# Side-chain swaps in a minibinder against a Planctomycetaceae N-acetyltransferase

The starting design is an 81-residue helical minibinder that meets its target, an N-acetyltransferase from Planctomycetaceae, through helices 1, 3 and 4 and adjoining loops.

Target sequence: MTHSKLIFETDRLTVRQLLDDDFEAFHEMQSDDIVMRYTTGKGLDEVENRRQLKSCIECYSHSHNDFRVWAIVRKVDQQFIGTCAIVSGEQYPEIGYRFLRKYFGAGYGQEICNGLIHYGINDLKLSHLTAYADTRNIASVKILDKSPLMFVQEIPNDQGAIDYVYRWCR

Starting design: MEYRYTKETAKEYIRRIKSRMVRQLRLQPGYPVSEEEVEEAFDEGEKAVEKDIDAYEAFFARLRSSPFGPLFQFAISFKAQ

Co-folded model of the target and the binder:
């Protein structure tokens, strides 16, 4: 098994670069309508999920990479449980995270949100961070309300719904 | 009350998605559309929304079913969830 680059750790989780061998779990996650409800709206098919995984991995080799998407791995059993990201927005970096449905409800979202913010601020030395959450996604709104990010505005999304926008600045 | 966005915030979202799609094309050239085509389509989308806010949802509906679709789906995949 090829060893992947470690990005950061939390108490229960390791965050590492994605690998081609992650595809089965990545596809299980992104083909699930419940998981994808507040982003793409529906699960994505195998062709699209293969394309997205390949694109994420190919970005690691670019010296100007501002599109960072990583695997979340649970330490106790080395299972792939989700992905997290720091990607460039129009003006400021944006954080994101997603989990396989079977790992919902265990506090992993809060744990990763805290870890991403810490990594972005202290390791990447970012001066701003942004997060978007659909107002109907109560779990994500609750996580962001507890985070160092502050609510700044509402903005529409492509589904005709509203996102809350949260931002931190140094 | 249910209209919690304006032409300005709608255009802000359009520009955010444009920026992400353009950046991804610079990193990953395998999509069936060019950077110039993305710029043109989104500039037209902003103009349409400035003229009529109802154009906002139609713009994204057309985008999903166009050659831009795969790149767009990638661009909207990453947020706090």
């Amino acid at each position: 098994m090829t060893h992947s680059k470690l990005i950061f750790e939390t108490d229960r989780l390791t965050v590492r670069q994605l690998l081609d061998d992650d595809f089965e779990a990545f596809h299980e996650m992104q083909s699930d309508d419940i998981v994808m409800r507040y982003t793409t709206g529906k699960g994505l098919d195998e062709v699209e999920n293969r394309r997205q995984l390949k694109s994420c991995i190919e970005c690691y080799s670019h010296s100007h990479n501002d599109f960072r998407v990583w695997a979340i791995v649970r330490k106790v059993d080395q299972q792939f449980i989700g992905t997290c990201a720091i990607v460039s927005g129009e003006q400021y970096p944006e954080i994101g995270y997603r989990f396989l449905r079977k790992y919902f409800g265990a506090g992993y979202g809060q744990e990763i949100c805290n870890g991403l913010i810490h990594y972005g601020i202290n390791d990447l030395k970012l001066s701003h961070l942004t997060a978007y959450a659909d107002t109907r996604n109560i779990a994500s709104v609750k996580i962001l309300d507890k985070s160092p990010l502050m609510f700044v505005q509402e903005i529409p999304n492509d589904q005709g719904a509203i996102d809350y926008v949260y931002r931190w600045c140094r | 009350m249910e209209y919690r966005y304006t032409k300005e915030t709608a255009k802000e979202y359009i520009r955010r998605i444009k920026s992400r799609m353009v950046r991804q094309l610079r990193l990953q050239p395998g999509y069936p559309v060019s950077e110039e085509e993305v710029e043109e389509a989104f500039d037209e989308g902003e103009k349409a929304v400035e003229k009529d806010i109802d154009a906002y949802e139609a713009f994204f509906a057309r985008l999903r079913s166009s050659p831009f679709g795969p790149l767009f789906q990638f661009a909207i995949s990453f947020k706090a969830q």

Binder Tyr5, Tyr13, Tyr56 and Phe60 rest against the target's Ile155–Asp158 segment, while arginines on helix 1 pair with target Asp66, Glu90 and Glu94. Binder Leu27, Phe74 and Phe78 gather around target Phe67, and the binder's tail reaches target Thr39 and Tyr132.

All structures and effects described here come from computational predictions, not measurements. Each mutant is compared with the parent sequence, meaning the best design up to that point.

## 1. K79W

K79W sharply reduces predicted binding. In the binder's tail, Lys79 lies against target Thr39, and tryptophan keeps that contact while also reaching target Tyr132. The contacts do not explain the loss, although the site may prefer a flexible, positive side chain to a bulky ring.

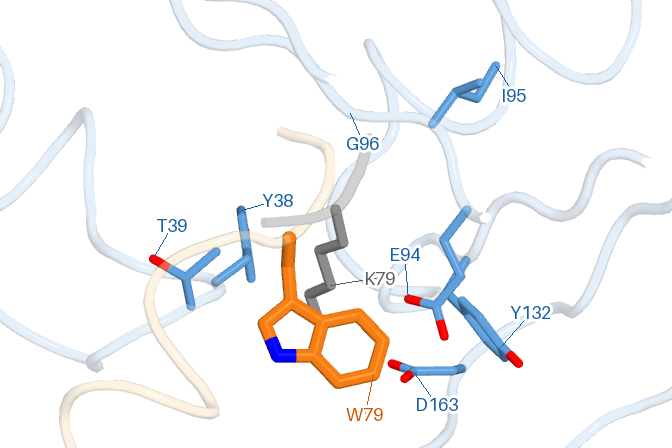
K79W near target Thr39, Tyr132 and Asp163, with the old side chain in gray, the new one in orange and target residues in blue. These views use one predicted model apiece and draw its polar contacts as dashes; the discussion ignores those that don't recur across predictions.

## 2. Y5A+E12N+R20K+F78Q

The Y5A+E12N+R20K+F78Q mutant is predicted to bind far worse. Binder Ala5 gives up the tyrosine's packing against target Pro156 and Ile162, and Asn12 loses the hydrogen bond to target Gln153. Lys20 preserves the salt bridge to target Glu94, while Gln78 puts a polar amide against nonpolar target Phe67, Val69, Ala85 and Val87. Poorer hydrophobic packing is a plausible cause, but no single swap can be blamed.

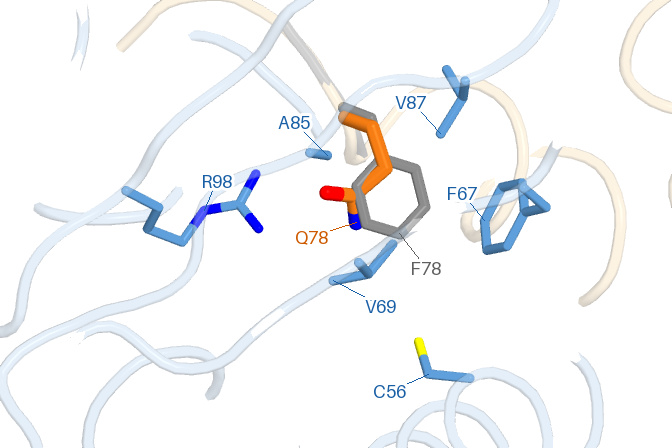
F78Q among target Phe67, Val69, Ala85 and Val87.

## 3. R15Y+R20K+Y31L+Q73E

R15Y+R20K+Y31L+Q73E underperforms by a wide margin in silico. Binder Tyr15 touches target Glu90 but cannot form the arginine's salt bridge, whereas Lys20 still pairs with target Glu94. Leu31 loses the contact with target Arg51. Glu73 only grazes target Leu44, where glutamine packed, and brings a negative charge near target Glu48. Lost packing and poorer charge matching may both contribute.

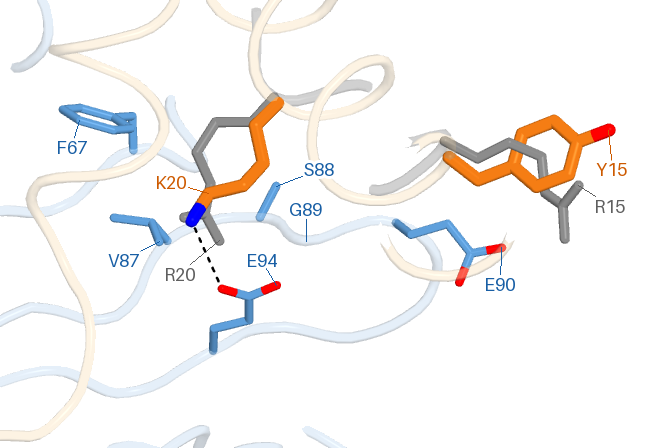
R20K and R15Y beside target Ser88, Glu90 and Glu94.

## 4. I76Y

With I76Y, predicted binding falls steeply. Ile76 on binder helix 4 sits against target Thr40, but tyrosine instead contacts and hydrogen-bonds to target Asp158. The new bond apparently cannot make up for leaving Thr40 or accommodating a larger ring.

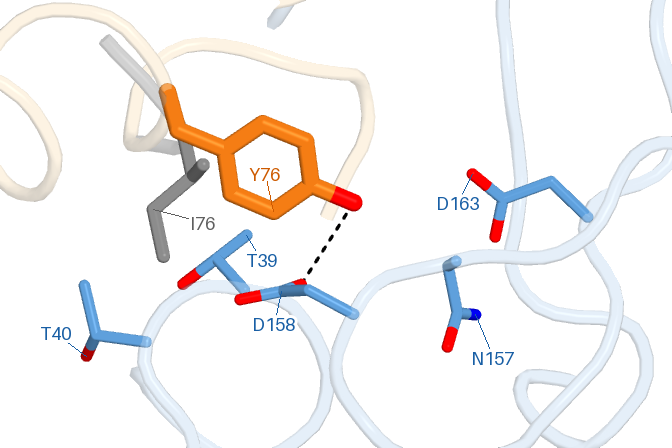
I76Y with target Thr39, Thr40 and Asp158.

## 5. A10Q

A10Q is predicted to bind worse. Both residues at this helix 1 position only brush target Pro156. Elsewhere, binder Arg4 loses its salt bridge to target Glu154 and its contact with Ile162, and the hydrogen bond from binder Tyr56 shifts along the target backbone from Asn157 to Pro156. The cost may therefore be indirect.

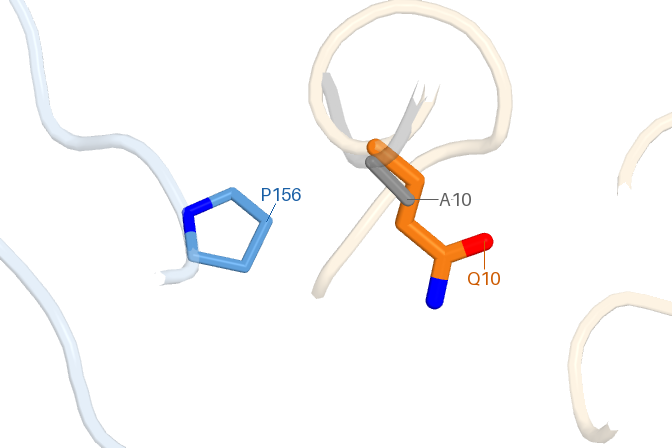
A10Q next to target Pro156.

## 6. Y56F

Y56F improves predicted binding and is carried forward in the parent sequence. On binder helix 3, the ring still lies against target Pro156 and Asn157, but the hydroxyl and its hydrogen bond to the Asn157 backbone are gone. Nonpolar packing seems to be what counts here, and that bond may not repay the cost of stripping water from the hydroxyl.

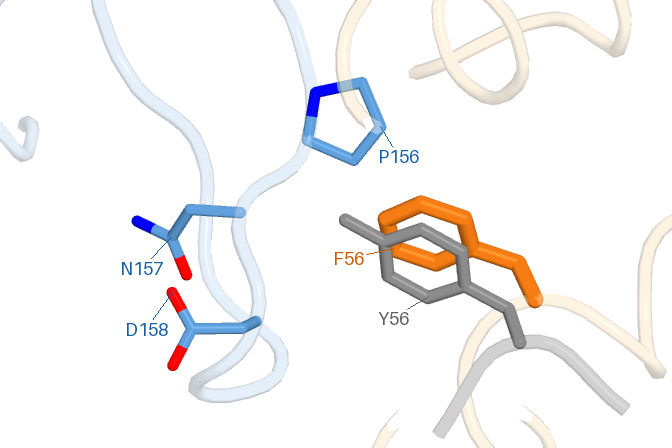
Y56F beside target Pro156, Asn157 and Asp158.

## 7. Q24L+Q28A+Y31W+Q81N

Q24L+Q28A+Y31W+Q81N outperforms the parent sequence in silico and replaces it. Binder Gln24 hardly reached target Ser55, whereas Leu24 joins the hydrophobic cluster around target Phe67. Ala28 stays against target Ser55 and also packs with Glu58, and Trp31 offers target Arg51 a broader ring.

At the binder's terminus, Gln81 rested on target Thr39. Asn81 instead hydrogen-bonds to target Asn137 and the Val35 backbone, and pairs its own backbone with that of target Tyr97. Both the nonpolar contact and the anchored tail could help, but their effects are not separated.

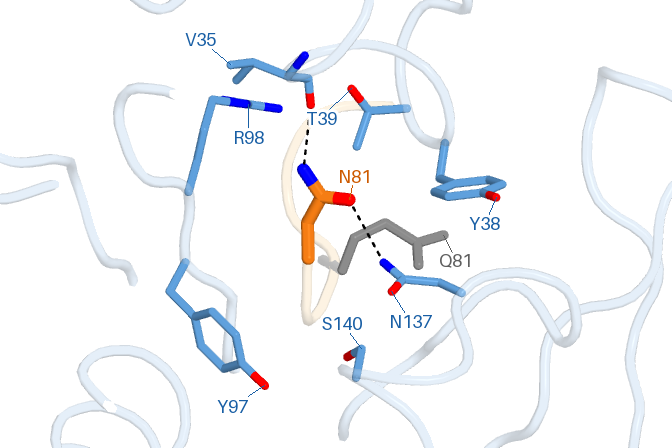
Q81N among target Val35, Thr39, Tyr97 and Asn137.

## 8. I76V

I76V leaves predicted binding essentially unchanged and is not kept. Binder Ile76 touches target Thr39 and Thr40 in the parent sequence, and valine retains Thr40. Taken with I76Y, this suggests that a compact, branched side chain suits the position.

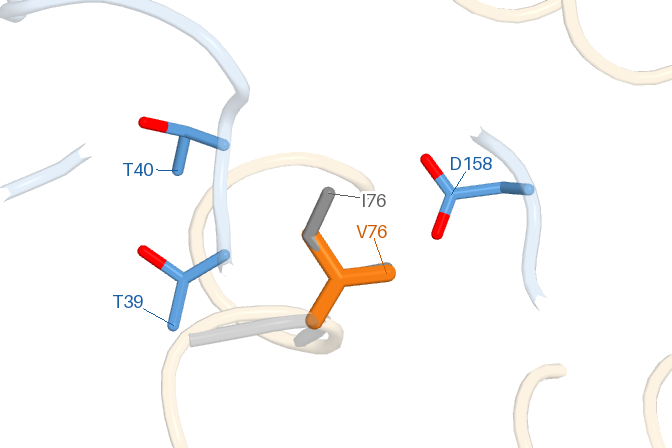
I76V near target Thr39, Thr40 and Asp158.

## 9. E12R+L24P+P29F+F56L

For E12R+L24P+P29F+F56L, predicted binding is greatly reduced. Binder Arg12 loses the hydrogen bond to target Gln153, and Leu56 keeps target Pro156 but not Asn157. Phe29 gains packing against target Arg51 and Ser55. Pro24 still touches target Phe67, but proline lacks the backbone amide hydrogen that a helix relies on. Strain in helix 1 is thus a reasonable, though unproven, explanation.

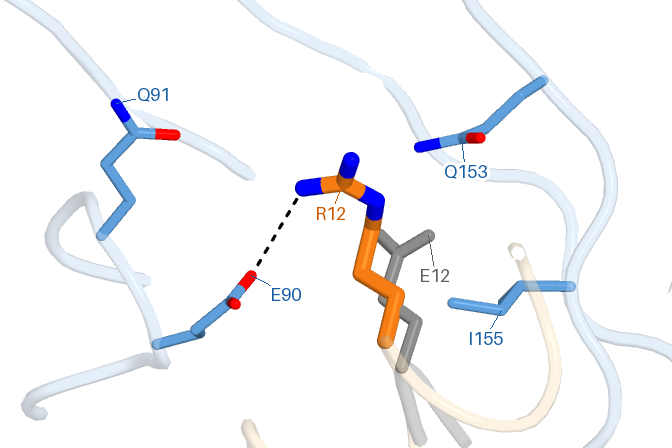
E12R with target Glu90, Gln153 and Ile155.

## 10. Q73N

The Q73N mutant is predicted to bind about as well as the parent sequence, which stays in place. On binder helix 4, asparagine keeps the glutamine's contact with target Thr40, adds Leu44 and hydrogen-bonds to Glu48. The new bond may simply replace one made with water.

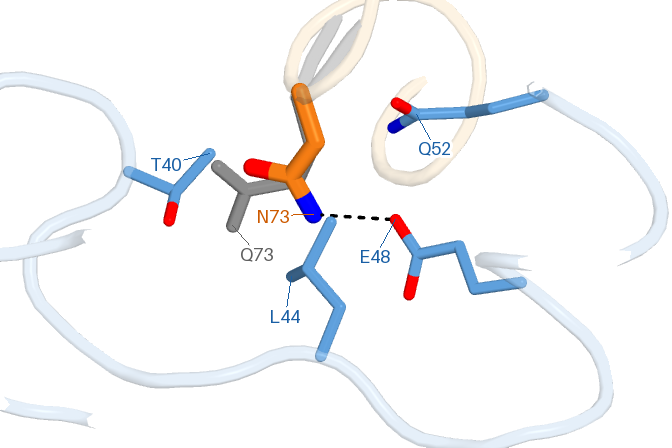
Q73N among target Thr40, Leu44 and Glu48.

## 11. E57P

E57P makes no clear difference in silico and is set aside. Binder Glu57 touches target Gly160, while proline has no lasting target contact. That contact appears dispensable, and this point in helix 3 seems to tolerate proline.

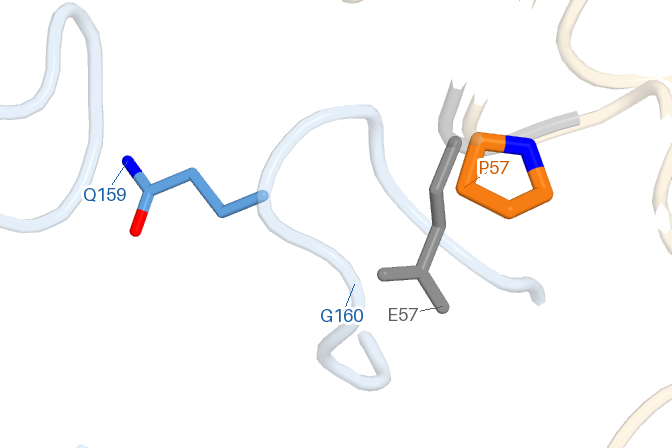
E57P near target Gln159 and Gly160.

## 12. P29K

P29K holds predicted binding roughly level, so the parent sequence stands. Binder Pro29 sits in a loop without a stable target partner. Lys29 hydrogen-bonds to target Glu58 through its backbone, so the added charge itself seems to find little use.

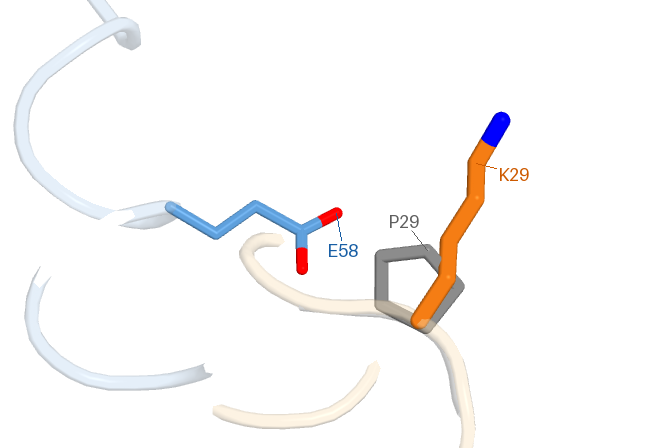
P29K beside target Glu58.

## 13. F56L

F56L alone performs much like the parent sequence in silico and is not adopted. Binder Leu56 loses target Asn157 but stays on Pro156, suggesting that a nonpolar side chain suffices without a ring. The large loss in mutant 9 therefore probably involves its other swaps.

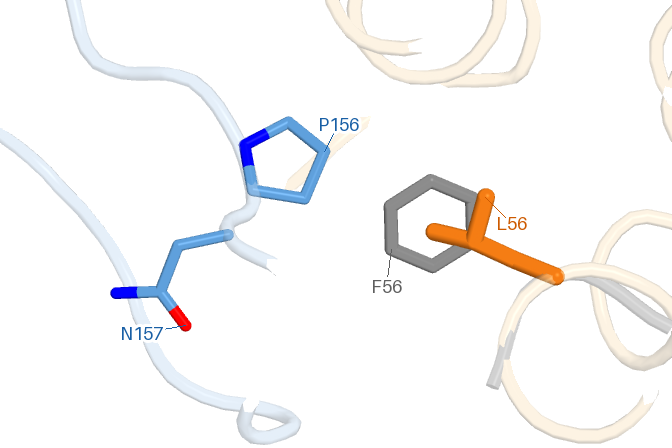
F56L with target Pro156 and Asn157.

## 14. T9L

After T9L, predicted binding is about the same, and threonine is retained. Binder Thr9 skims the target's Glu154–Pro156 stretch, whereas leucine settles onto Pro156. That gain may be offset nearby, where binder Arg4 loses its salt bridge to target Glu154 and binder Tyr5 leaves target Ile162.

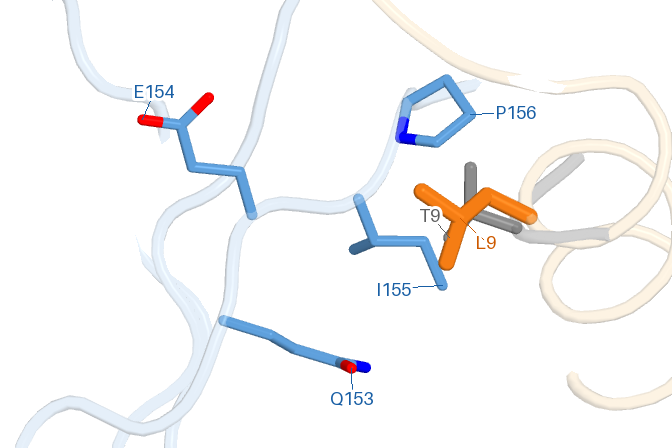
T9L alongside target Glu154, Ile155 and Pro156.

## 15. L24Y

L24Y underperforms in silico. Tyrosine contacts target Phe67 as leucine does, but binder Arg20 loses its own packing there, and binder Lys79 no longer packs against target Asp163. The larger, more polar ring may fit the Phe67 cluster less well.

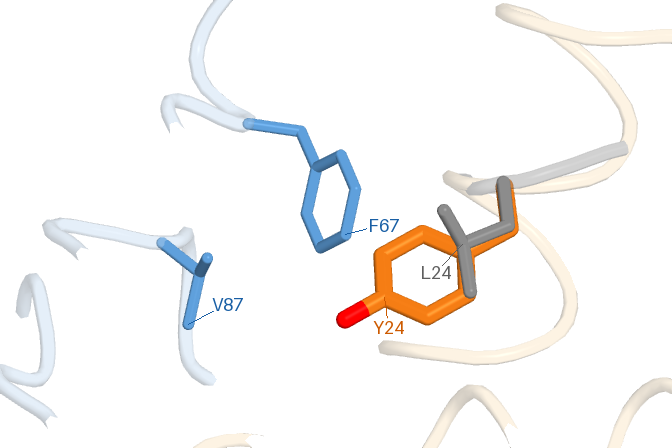
L24Y next to target Phe67 and Val87.

## 16. R26Q+L27S+F72H+S77Q

R26Q+L27S+F72H+S77Q leaves predicted binding about unchanged and is not carried forward. Binder Gln26 drops a faint contact with target His62, and Ser27 loses the leucine's packing against target Cys59 and His62 while keeping its backbone hydrogen bond. His72 hydrogen-bonds to target Asp158, where phenylalanine packed. Gln77 keeps the serine's backbone bond to target Arg98, adds packing with Met36, Thr40 and Arg98, and hydrogen-bonds to Gln52 and Arg98. These gains and losses may cancel.

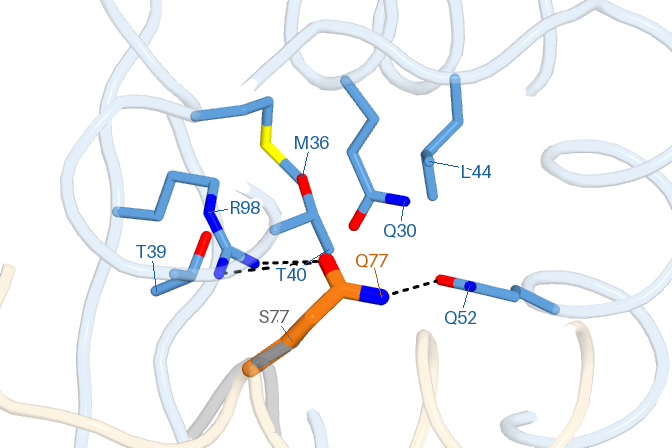
S77Q among target Met36, Thr40, Gln52 and Arg98.

## What the target favors

The best design is mutant 7, which carries Q24L+Q28A+Y31W+Y56F+Q81N. It is predicted to bind better than the starting design, and its interface is modelled with confidence.

Final sequence: MEYRYTKETAKEYIRRIKSRMVRLLRLAPGWPVSEEEVEEAFDEGEKAVEKDIDAFEAFFARLRSSPFGPLFQFAISFKAN

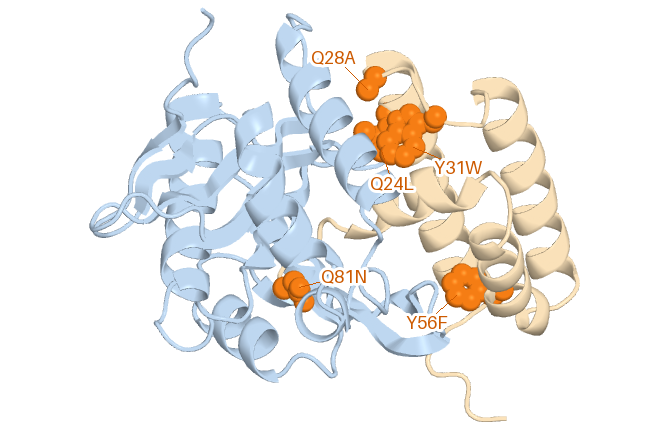
The final complex, with the target in pale blue, the binder in pale orange and side chains that differ from the start as orange spheres.

The predictions favor nonpolar cover for two target patches. Around target Phe67 sit binder Leu24, Phe74 and Phe78, with leucine preferred to tyrosine at 24. Along target Ile155–Asp158 sit binder Tyr5, Tyr13, Phe60 and position 56, where phenylalanine is preferred to tyrosine and leucine does about as well as phenylalanine.

The favored model also has polar anchors, mostly untested individually. Binder Arg16 and Arg20 pair with target Glu94, Arg4 with target Glu154 and Lys79 with target Asp163. Binder Glu12 hydrogen-bonds to target Gln153, and the tail ending in Asn81 bonds to the backbones of target Tyr97 and Tyr132.

The predictions favor isoleucine or valine at binder position 76 and disfavor tyrosine there, tryptophan at 79 and glutamine at 10. Proline at 24, glutamine at 78 and lysine at 20 are suspect, but appear only alongside other swaps. Extra contacts from positions 9, 29 and 73 bring no clear predicted gain.